# Mutating an antibody Fv against a Myxococcus HicB antitoxin

The target is a HicB family antitoxin from a type II toxin-antitoxin system of Myxococcus, possibly just one domain of the protein.

Target sequence: MSCRRLSLIYSSKRTSSGWRVSITADGLAPVSEEAPTSDEAKTAAYASLQRLVDESEARGRPIRIEDYAVQTQFDPEEVFQ

The binder is an antibody Fv, numbered sequentially along each chain. Its residues are marked VH or VL, and all others belong to the target.

Starting design: VH: QVQLVQSGAEVKKPGSSVKVSCKASGGSISDSIISWVRQAPGQGLEWMGWIIRFFKKKNYAQKFQGRVIITADESSNTAYMELNSLKSEDTAVYYCAKIANVKDDDDDDDDFKIFVIWGQGTMVTVSS VL: DIVLTQTPLSLPVSLGDQASISCRSSQSLVDDDGDTNLHWYLQKPGQSPKLLIYKVSNRYSGVPDRFSGSGSGTDFTLKISRVEAEDLGVYFCSQIDEDNRITFGAGTKLELK

Predicted complex (target, then binder):
């Protein structure tokens, strides 16, 4: 049995009032950001992720996002419009 | 809607390098999987590699490992593909394309990956 | 590692004919969620490829219902019930796996007799 890679799931979904971008990453608290536009929600989510990474490093547990297996998931409206 | 516009055609000598740009407009591509695919004249499509800038992730097809460098610049919203040590068989149209992993909000088990948006292509001719 | 084999490589037709294009995978394309991730694209002369059918049988937005896809496991078929001039070009199947590794079929050129 091989060691399982660290996993990160990035999700962008349309909501009734705008957009929600979520990031779930092993060893970090979940991120969920909402904004009126997709780009604003994405920017906020990335900033929140960076803050969590910086906080983990400050606690002596450095995180390298490039080591994660990353999956991205997009709302059909963003893809099929 | 995001659109991908590529740099113009290039003529290169064997042994040189080419760097093709792929500029996005209408939205950021930083969280997108941007893939590079080439097509030799009269031939099929050949995947070269992809990048996701947000997460600093890259993957190269085995055939191109060591010769291809894929990068992206967030400030210009542009992805790049550089192919080194060019040979005549590298003559092809080079495409950038966005891969989407679509997930239906009502069905967490219904996701899939497709090529949705393609650049117009960049002809690279390698002639001796 | 996945190989997609298309047949025929060239398909001469008259307008109004039915057309059938085969794609065979070297291994199952069913993912962990039970979805079969086999897609069809059309590349018209001088253009970039465009999505036609996703997940075996689902027509992309704006694709006429004369196009249909079918198949399961490793054997897949694209059918055109009545070929029109705008349908001419190269059709290829494609898959993208869970690690975003990508395979294309060699393509089938749909052309006038």
């Amino acid at each position: 049995m091989s060691c399982r890679r660290l996993s990160l799931i990035y999700s962008s979904k349309r909501t009734s009032s705008g957009w929600r971008v979520s990031i779930t990453a092993d060893g970090l608290a979940p991120v969920s950001e909402e904004a009126p536009t997709s780009d604003e929600a994405k920017t906020a989510a990335y900033a929140s992720l960076q803050r969590l990474v910086d906080e983990s490093e400050a606690r002596g547990r450095p995180i390298r996002i490039e080591d994660y297996a990353v999956q991205t998931q997009f709302d059909p409206e963003e893809v099929f419009q | 809607q995001v659109q991908l516009v590529q740099s113009g055609a290039e003529v290169k000598k064997p042994g040189s390098s080419v760097k093709v740009s792929c500029k996005a407009s209408g939205g950021s591509i930083s969280d997108s999987i941007i893939s590079w695919v080439r097509q030799a004249p009269g031939q099929g499509l050949e995947w070269m590699g992809w990048i996701i800038r947000f997460f600093k992730k890259k993957n190269y097809a085995q055939k191109f490992q060591g010769r291809v460098i894929i990068t992206a610049d967030e400030s210009s919203n542009t992805a790049y593909m550089e192919l080194n040590s060019l040979k005549s068989e590298d003559t092809a149209v080079y495409y950038c394309a966005k891969i989407a992993n679509v997930k239906d909000d009502d069905d967490d088990d219904d996701d899939f990956k497709i090529f949705v948006i393609w650049g117009q292509g960049t002809m690279v001719t390698v002639s001796s | 590692d996945i190989v997609l084999t298309q047949t025929p490589l060239s398909l001469p037709v008259s307008l109004g004919d039915q057309a059938s294009i085969s794609c065979r995978s070297s291994q199952s394309l069913v993912d962990d969620d039970g979805d079969t991730n086999l897609h069809w694209y059309l590349q018209k002369p001088g253009q970039s490829p465009k999505l036609l059918i996703y997940k075996v049988s689902n027509r992309y937005s704006g694709v006429p219902d004369r196009f249909s896809g079918s198949g399961s496991g490793t054997d897949f078929t694209l059918k055109i019930s009545r070929v029109e001039a705008e349908d001419l070009g190269v059709y290829f199947c494609s898959q993208i796996d869970e690690d975003n590794r990508i395979t294309f079929g060699a393509g089938t050129k749909l052309e006038l007799k």

The site spans the target strands carrying Tyr10 and Val70 to Phe74, helical residues including Lys42, Tyr46 and Ile65, and the C-terminal stretch around Phe80. All structures and binding effects here are predictions from modelled interfaces, and none has been measured. Each round is compared with the reference, the best design so far.

## Round 1: VH Val116 to Glu

VH Val116, in CDR-H3, rests against the target's Val79. With Glu, predicted affinity falls sharply, and the reference stands. The model finds no reliable binding arrangement. A carboxylate is probably costly beside a hydrophobic residue, where it would lose water without gaining a partner.

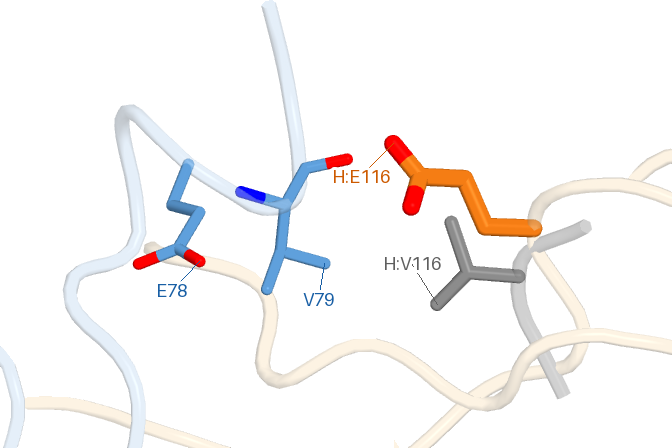
VH Val116 to Glu, overlaid on the earlier pose near target Glu78 and Val79, with the old side chain gray, the new one orange and target residues blue. In every panel, a dashed line is a polar contact in that particular model; only those that persist from model to model count as bonds in the text.

## Round 2: VH Lys103 to Pro

VH Lys103 lies against the target's Gln73, and its backbone hydrogen-bonds to that of Phe74. Proline brings a large fall in predicted affinity and is dropped. The complex cannot be placed with confidence. Proline lacks an amide hydrogen and restricts the backbone, so it may disrupt the pairing with the target strand.

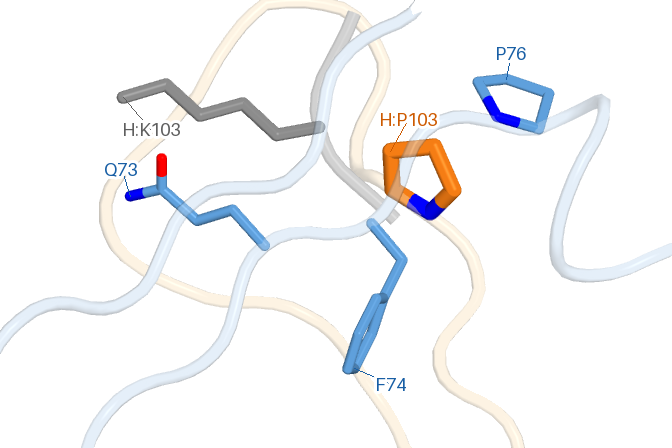
VH Lys103 to Pro, with target Gln73, Phe74 and Pro76.

## Round 3: VH Phe115 to Arg

VH Phe115, in CDR-H3, has no lasting contact with the target. Predicted affinity rises with Arg, and this design becomes the reference.

VH Arg115 lies against Phe80, plausibly because its long side chain and flat, charged tip suit an aromatic ring. Shifts elsewhere may also contribute: VH Phe54 reaches Lys42, VH Phe55 reaches Ile23, and VL Asn100 hydrogen-bonds to the Val70 backbone. Meanwhile VH Lys103 leaves Gln73, and VL Tyr60 leaves Phe80.

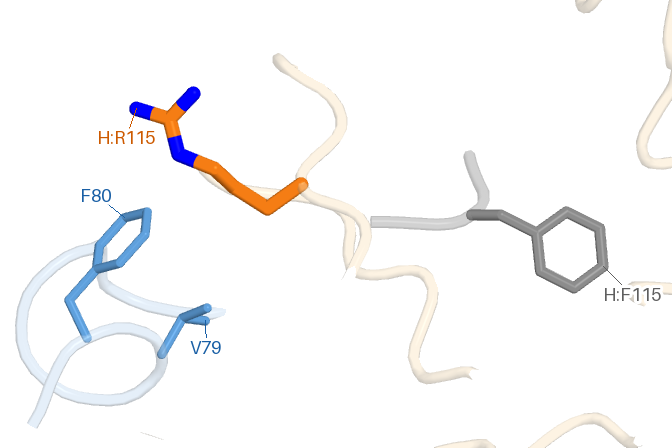
VH Phe115 to Arg beside target Val79 and Phe80, with the old binder overlaid on the new pose.

## Round 4: VH Ser32 to Thr, VH Arg115 to Glu, VL Asn100 to Arg

VH Ser32 in CDR-H1 grazes Phe74, VH Arg115 leans on Phe80, and VL Asn100 in CDR-L3 bonds to the Val70 backbone. Predicted affinity falls steeply, so the set is discarded.

The pose changes, with neither new VH residue holding the target and VL Arg100 resting on Glu66. Losing the Phe80 and Val70 contacts is a plausible cause, but no single mutation can be blamed.

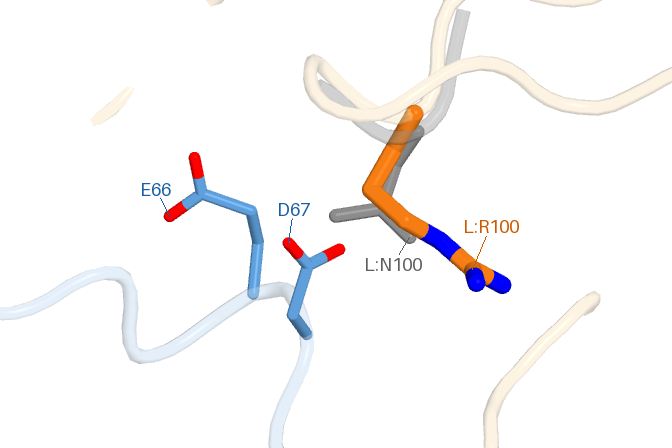
VL Asn100 to Arg near target Glu66 and Asp67, with the old binder overlaid on the new pose.

## Round 5: VH Asp111 to Asn

VH Asp111 belongs to the acidic run in CDR-H3 and makes no consistent target contact. Predicted affinity is essentially unchanged, and the reference stays. Asn makes no such contact either, suggesting that this charge matters little to the interface.

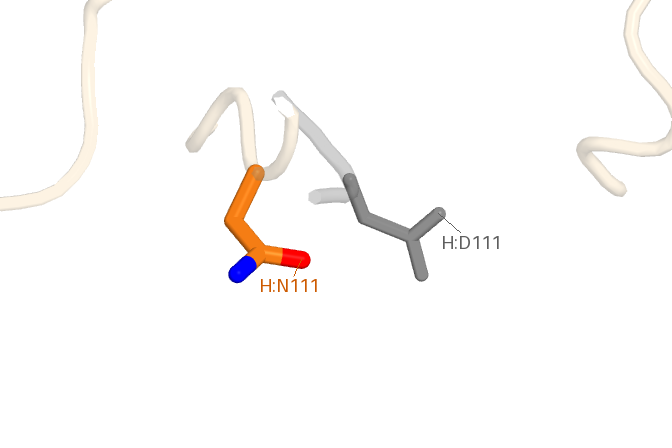
VH Asp111 to Asn, with no target residue close enough to draw.

## Round 6: VH Ser28 to Glu

VH Ser28, in CDR-H1, only brushes the target's Lys42. Glu leaves predicted affinity about level and is not kept. It sits near Asp39, whose negative charge may offset any attraction to Lys42.

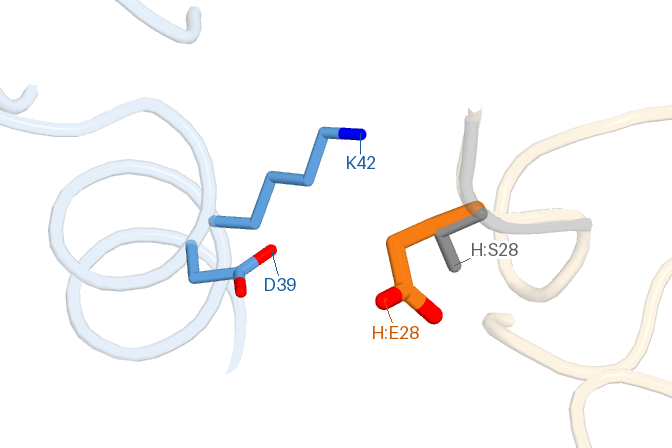
VH Ser28 to Glu, with target Asp39 and Lys42.

## Round 7: VH Phe112 to Asp

In the reference, VH Phe112 of CDR-H3 touches the target's Gln73. Predicted affinity hardly moves, so Phe stays. Asp hydrogen-bonds to Gln73, and VH Arg115 gains contact with Val79. A polar contact seems to serve about as well as a ring here.

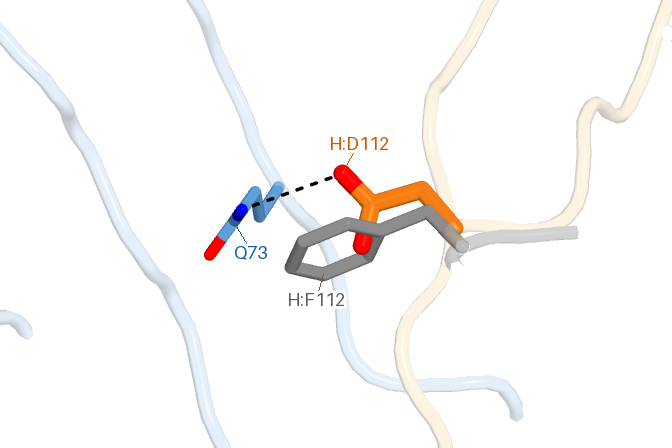
VH Phe112 to Asp, with target Gln73.

## Round 8: VH Phe55 to Tyr, VH Lys57 to Thr, VH Arg115 to Gly

In CDR-H2, VH Phe55 nestles among Leu8, Tyr10, Ile23, Leu49, Ile65 and Val70. VH Lys57 touches Glu66 and Val70 and hydrogen-bonds to the backbone at Glu66 and Tyr68. VH Arg115 contacts Phe80. Together the mutations cause a large fall in predicted affinity and are set aside.

No dependable pose emerges. Tyr may push a hydroxyl into a hydrophobic pocket, while Thr and Gly probably lack the reach of their predecessors. These effects cannot be separated.

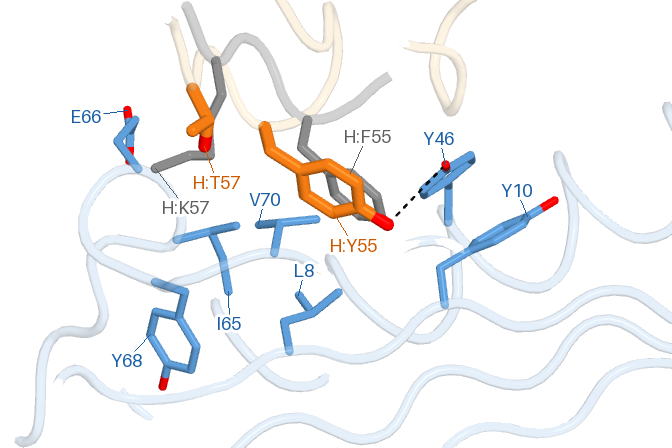
VH Phe55 to Tyr and VH Lys57 to Thr, with target residues including Leu8, Tyr10, Ile65, Glu66 and Val70.

## Round 9: VH Ile33 to Thr, VH Ile52 to Lys, VH Phe54 to Gly

VH Ile33 (CDR-H1) and VH Ile52 (CDR-H2) lightly touch Val70 and Thr72, while VH Phe54 lies against Tyr10, Lys42 and Tyr46. Predicted affinity falls, and the reference holds.

The binder sits differently, and none of the new residues keeps a stable contact. Removing the ring is a likely contributor, though the polar replacements for both isoleucines could matter too.

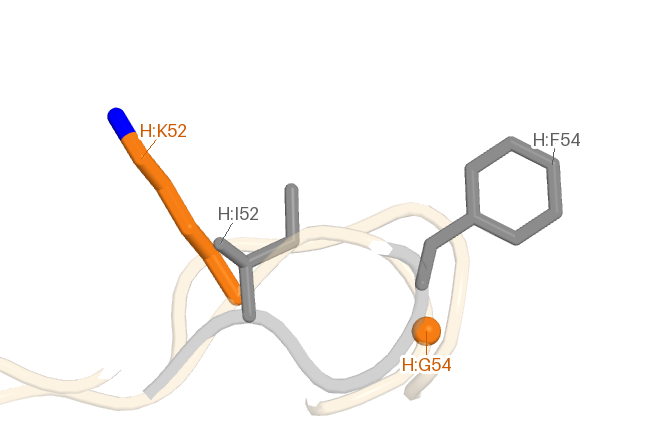
VH Phe54 to Gly and VH Ile52 to Lys, with the old binder overlaid on the new pose and no target residue near enough to draw.

## Round 10: VH Arg53 to Gln, VH Lys56 to Gly, VH Lys103 to Phe

In CDR-H2, VH Arg53 has no regular target contact and VH Lys56 skims Tyr46. VH Lys103 holds only its backbone bond to Phe74. Predicted affinity rises sharply, and all three mutations enter the reference.

VH Phe103 keeps that bond and spreads across Ser11, Lys13, Gln73 and Phe74, while neither new CDR-H2 residue engages the target. VH Asn101 gains contact with Gln73, VH Ile117 reaches Phe80, and VH Asp109 forms a salt bridge with Lys13. VH Lys57 loses its Val70 contact and its bond to the Glu66 backbone. The ring bridging two target strands is an attractive explanation, but the gain belongs to the set.

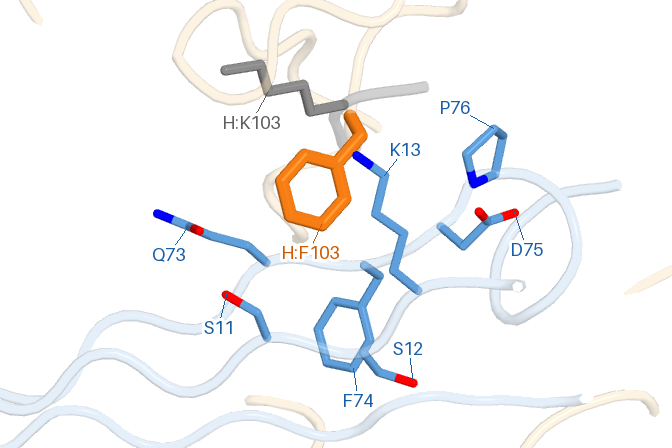
VH Lys103 to Phe, with target residues including Ser11, Lys13, Gln73 and Phe74.

## Round 11: VH Phe103 to Arg

This mutation replaces only the ring covering Ser11, Lys13, Gln73 and Phe74. Predicted affinity falls, so Phe is retained.

Arg preserves the backbone pairing and hydrogen-bonds to Ser11 and the Ser12 backbone, but the ring's packing is gone, and VH Asn101 no longer rests on Gln73. Aromatic coverage appears to be worth more here than added hydrogen bonds, and a positive charge may sit poorly near Lys13.

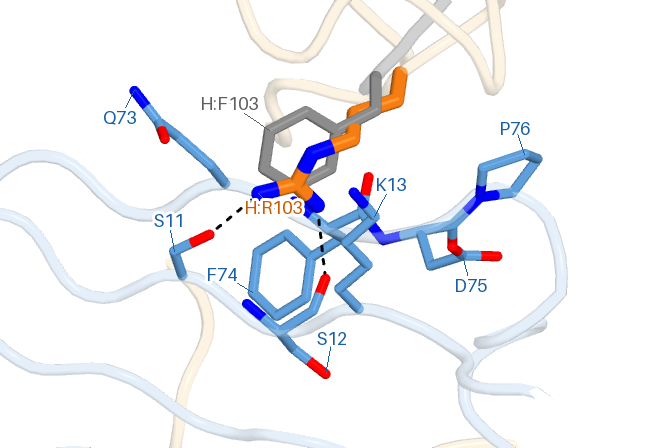
VH Phe103 to Arg, with target residues including Ser11, Ser12, Lys13 and Phe74.

## Round 12: VL Asp32 to Ser, VL Asp33 to Asn

In CDR-L1, VL Asp32 touches the target's Arg4 and forms a salt bridge with it, while VL Asp33 has no settled partner. Predicted affinity rises, and the pair joins the reference.

Neither replacement holds the target, so the contacts do not explain the gain. Reducing the negative charge of an acidic binder might help, but that is conjecture.

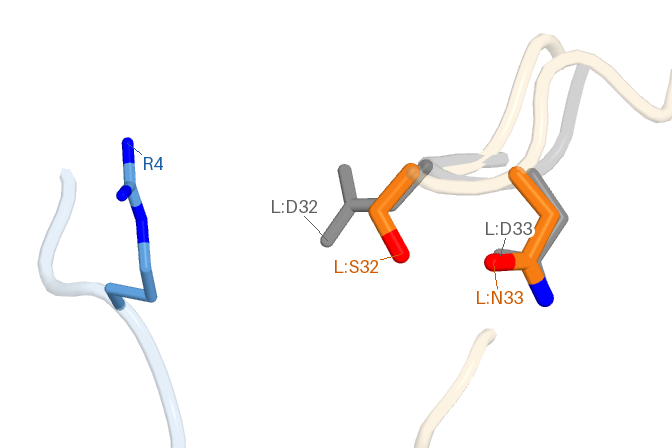
VL Asp32 to Ser and VL Asp33 to Asn, with target Arg4.

## Round 13: VH Asp31 to Glu

VH Asp31, in CDR-H1, fits against Tyr10, Lys42 and Phe74, near the like-charged Glu78. It hydrogen-bonds to Tyr10 and forms a salt bridge with Lys42. Lengthening it makes predicted affinity fall, and Asp stays.

Glu keeps the salt bridge but loses the Tyr10 hydrogen bond and the packing against Lys42. VH Ile33 also leaves Thr72 and VH Phe54 leaves Ile23, although VH Lys57 gains contacts with Ile65 and Glu66. Since the charge is unchanged, the extra methylene probably spoils a close fit.

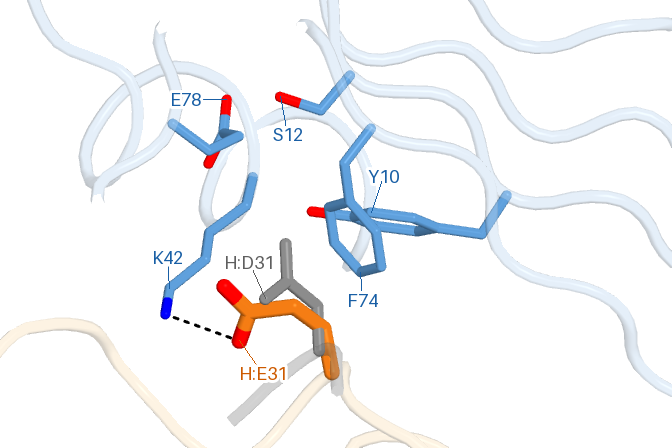
VH Asp31 to Glu, with target residues including Tyr10, Lys42, Phe74 and Glu78.

## Round 14: VH Ser28 to Asp, VH Phe112 to Tyr

VH Ser28 now hydrogen-bonds to Lys42, and VH Phe112 rests on Gln73. Predicted affinity stays about the same, as does the reference.

VH Asp28 forms a salt bridge with Lys42 but approaches Asp39, which may cancel the benefit. VH Tyr112 adds a hydrogen bond to Gln73, and VH Lys57 regains its bond to the Glu66 backbone. As in rounds 6 and 7, these positions seem tolerant.

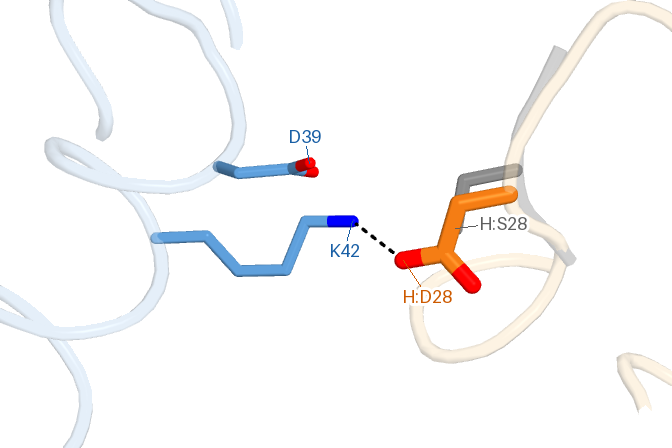
VH Ser28 to Asp, with target Asp39 and Lys42.

## Round 15: VH Ile33 to Val, VH Phe55 to Met, VH Phe103 to Pro

VH Ile33 touches Thr72, VH Phe55 occupies the hydrophobic pocket, and VH Phe103 covers the strands while pairing with Phe74. The fall in predicted affinity is large, and none of the mutations is kept.

Val loses Thr72, Met reaches only Tyr46 and Val70, and Pro touches Pro76 without the backbone bond. VH Asp31 and VH Ser28 also lose their hydrogen bonds to Tyr10 and Lys42, respectively. Round 2 makes proline a strong suspect, though poorer pocket filling may add to the loss.

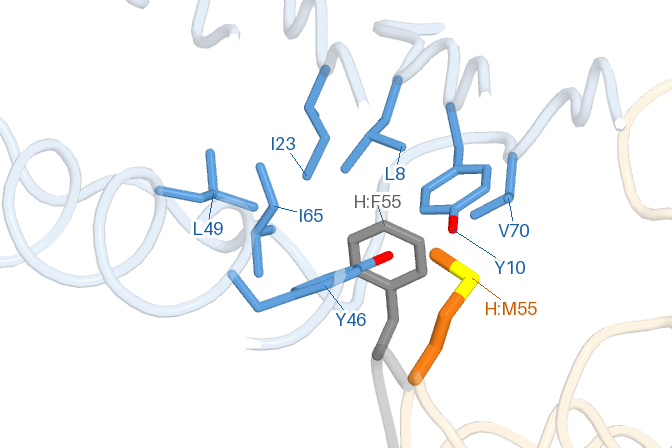
VH Phe55 to Met, with target residues including Leu8, Tyr10, Tyr46, Ile65 and Val70.

## The resulting design

The best design is the reference from round 12. It carries VH Arg53 to Gln, Lys56 to Gly, Lys103 to Phe and Phe115 to Arg, plus VL Asp32 to Ser and Asp33 to Asn. Its predicted affinity is far above that of the start, and its interface is modelled with confidence.

Final design: VH: QVQLVQSGAEVKKPGSSVKVSCKASGGSISDSIISWVRQAPGQGLEWMGWIIQFFGKKNYAQKFQGRVIITADESSNTAYMELNSLKSEDTAVYYCAKIANVFDDDDDDDDFKIRVIWGQGTMVTVSS VL: DIVLTQTPLSLPVSLGDQASISCRSSQSLVDSNGDTNLHWYLQKPGQSPKLLIYKVSNRYSGVPDRFSGSGSGTDFTLKISRVEAEDLGVYFCSQIDEDNRITFGAGTKLELK

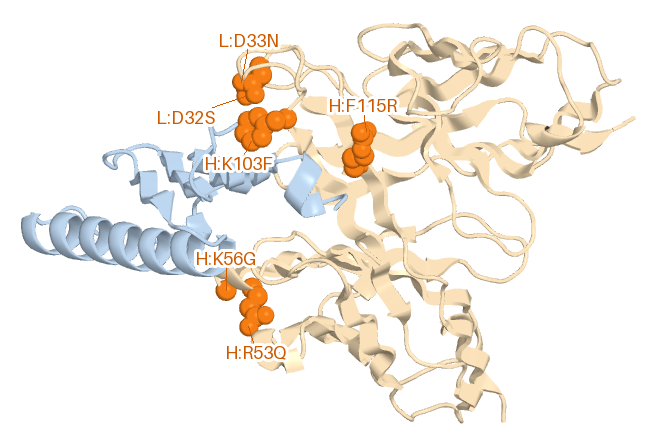
The whole final complex, with the target pale blue, the binder pale orange and side chains that differ from the start as orange spheres.

## What this target wants from a binder

The predictions favor a CDR-H3 that pairs with the target backbone at Thr72 and Phe74 through VH Asn101 and VH Phe103, with the latter's ring reaching toward Ser11 and Lys13. They favor Arg over Phe at VH 115, beside Phe80, and the short Asp at VH 31, between Tyr10 and Lys42. VH Phe54 and VH Phe55 supply aromatic packing around Tyr10 and the hydrophobic pocket, and look worth keeping, although they are only ever changed alongside other residues.

Neutral residues at VL 32 and 33 are favored as a pair, while VH 28, 111 and 112 tolerate the replacements tried. The predictions argue against Pro or Arg at VH 103, Glu at VH 31 or 116, and assuming that an extra hydrogen bond or salt bridge will strengthen binding.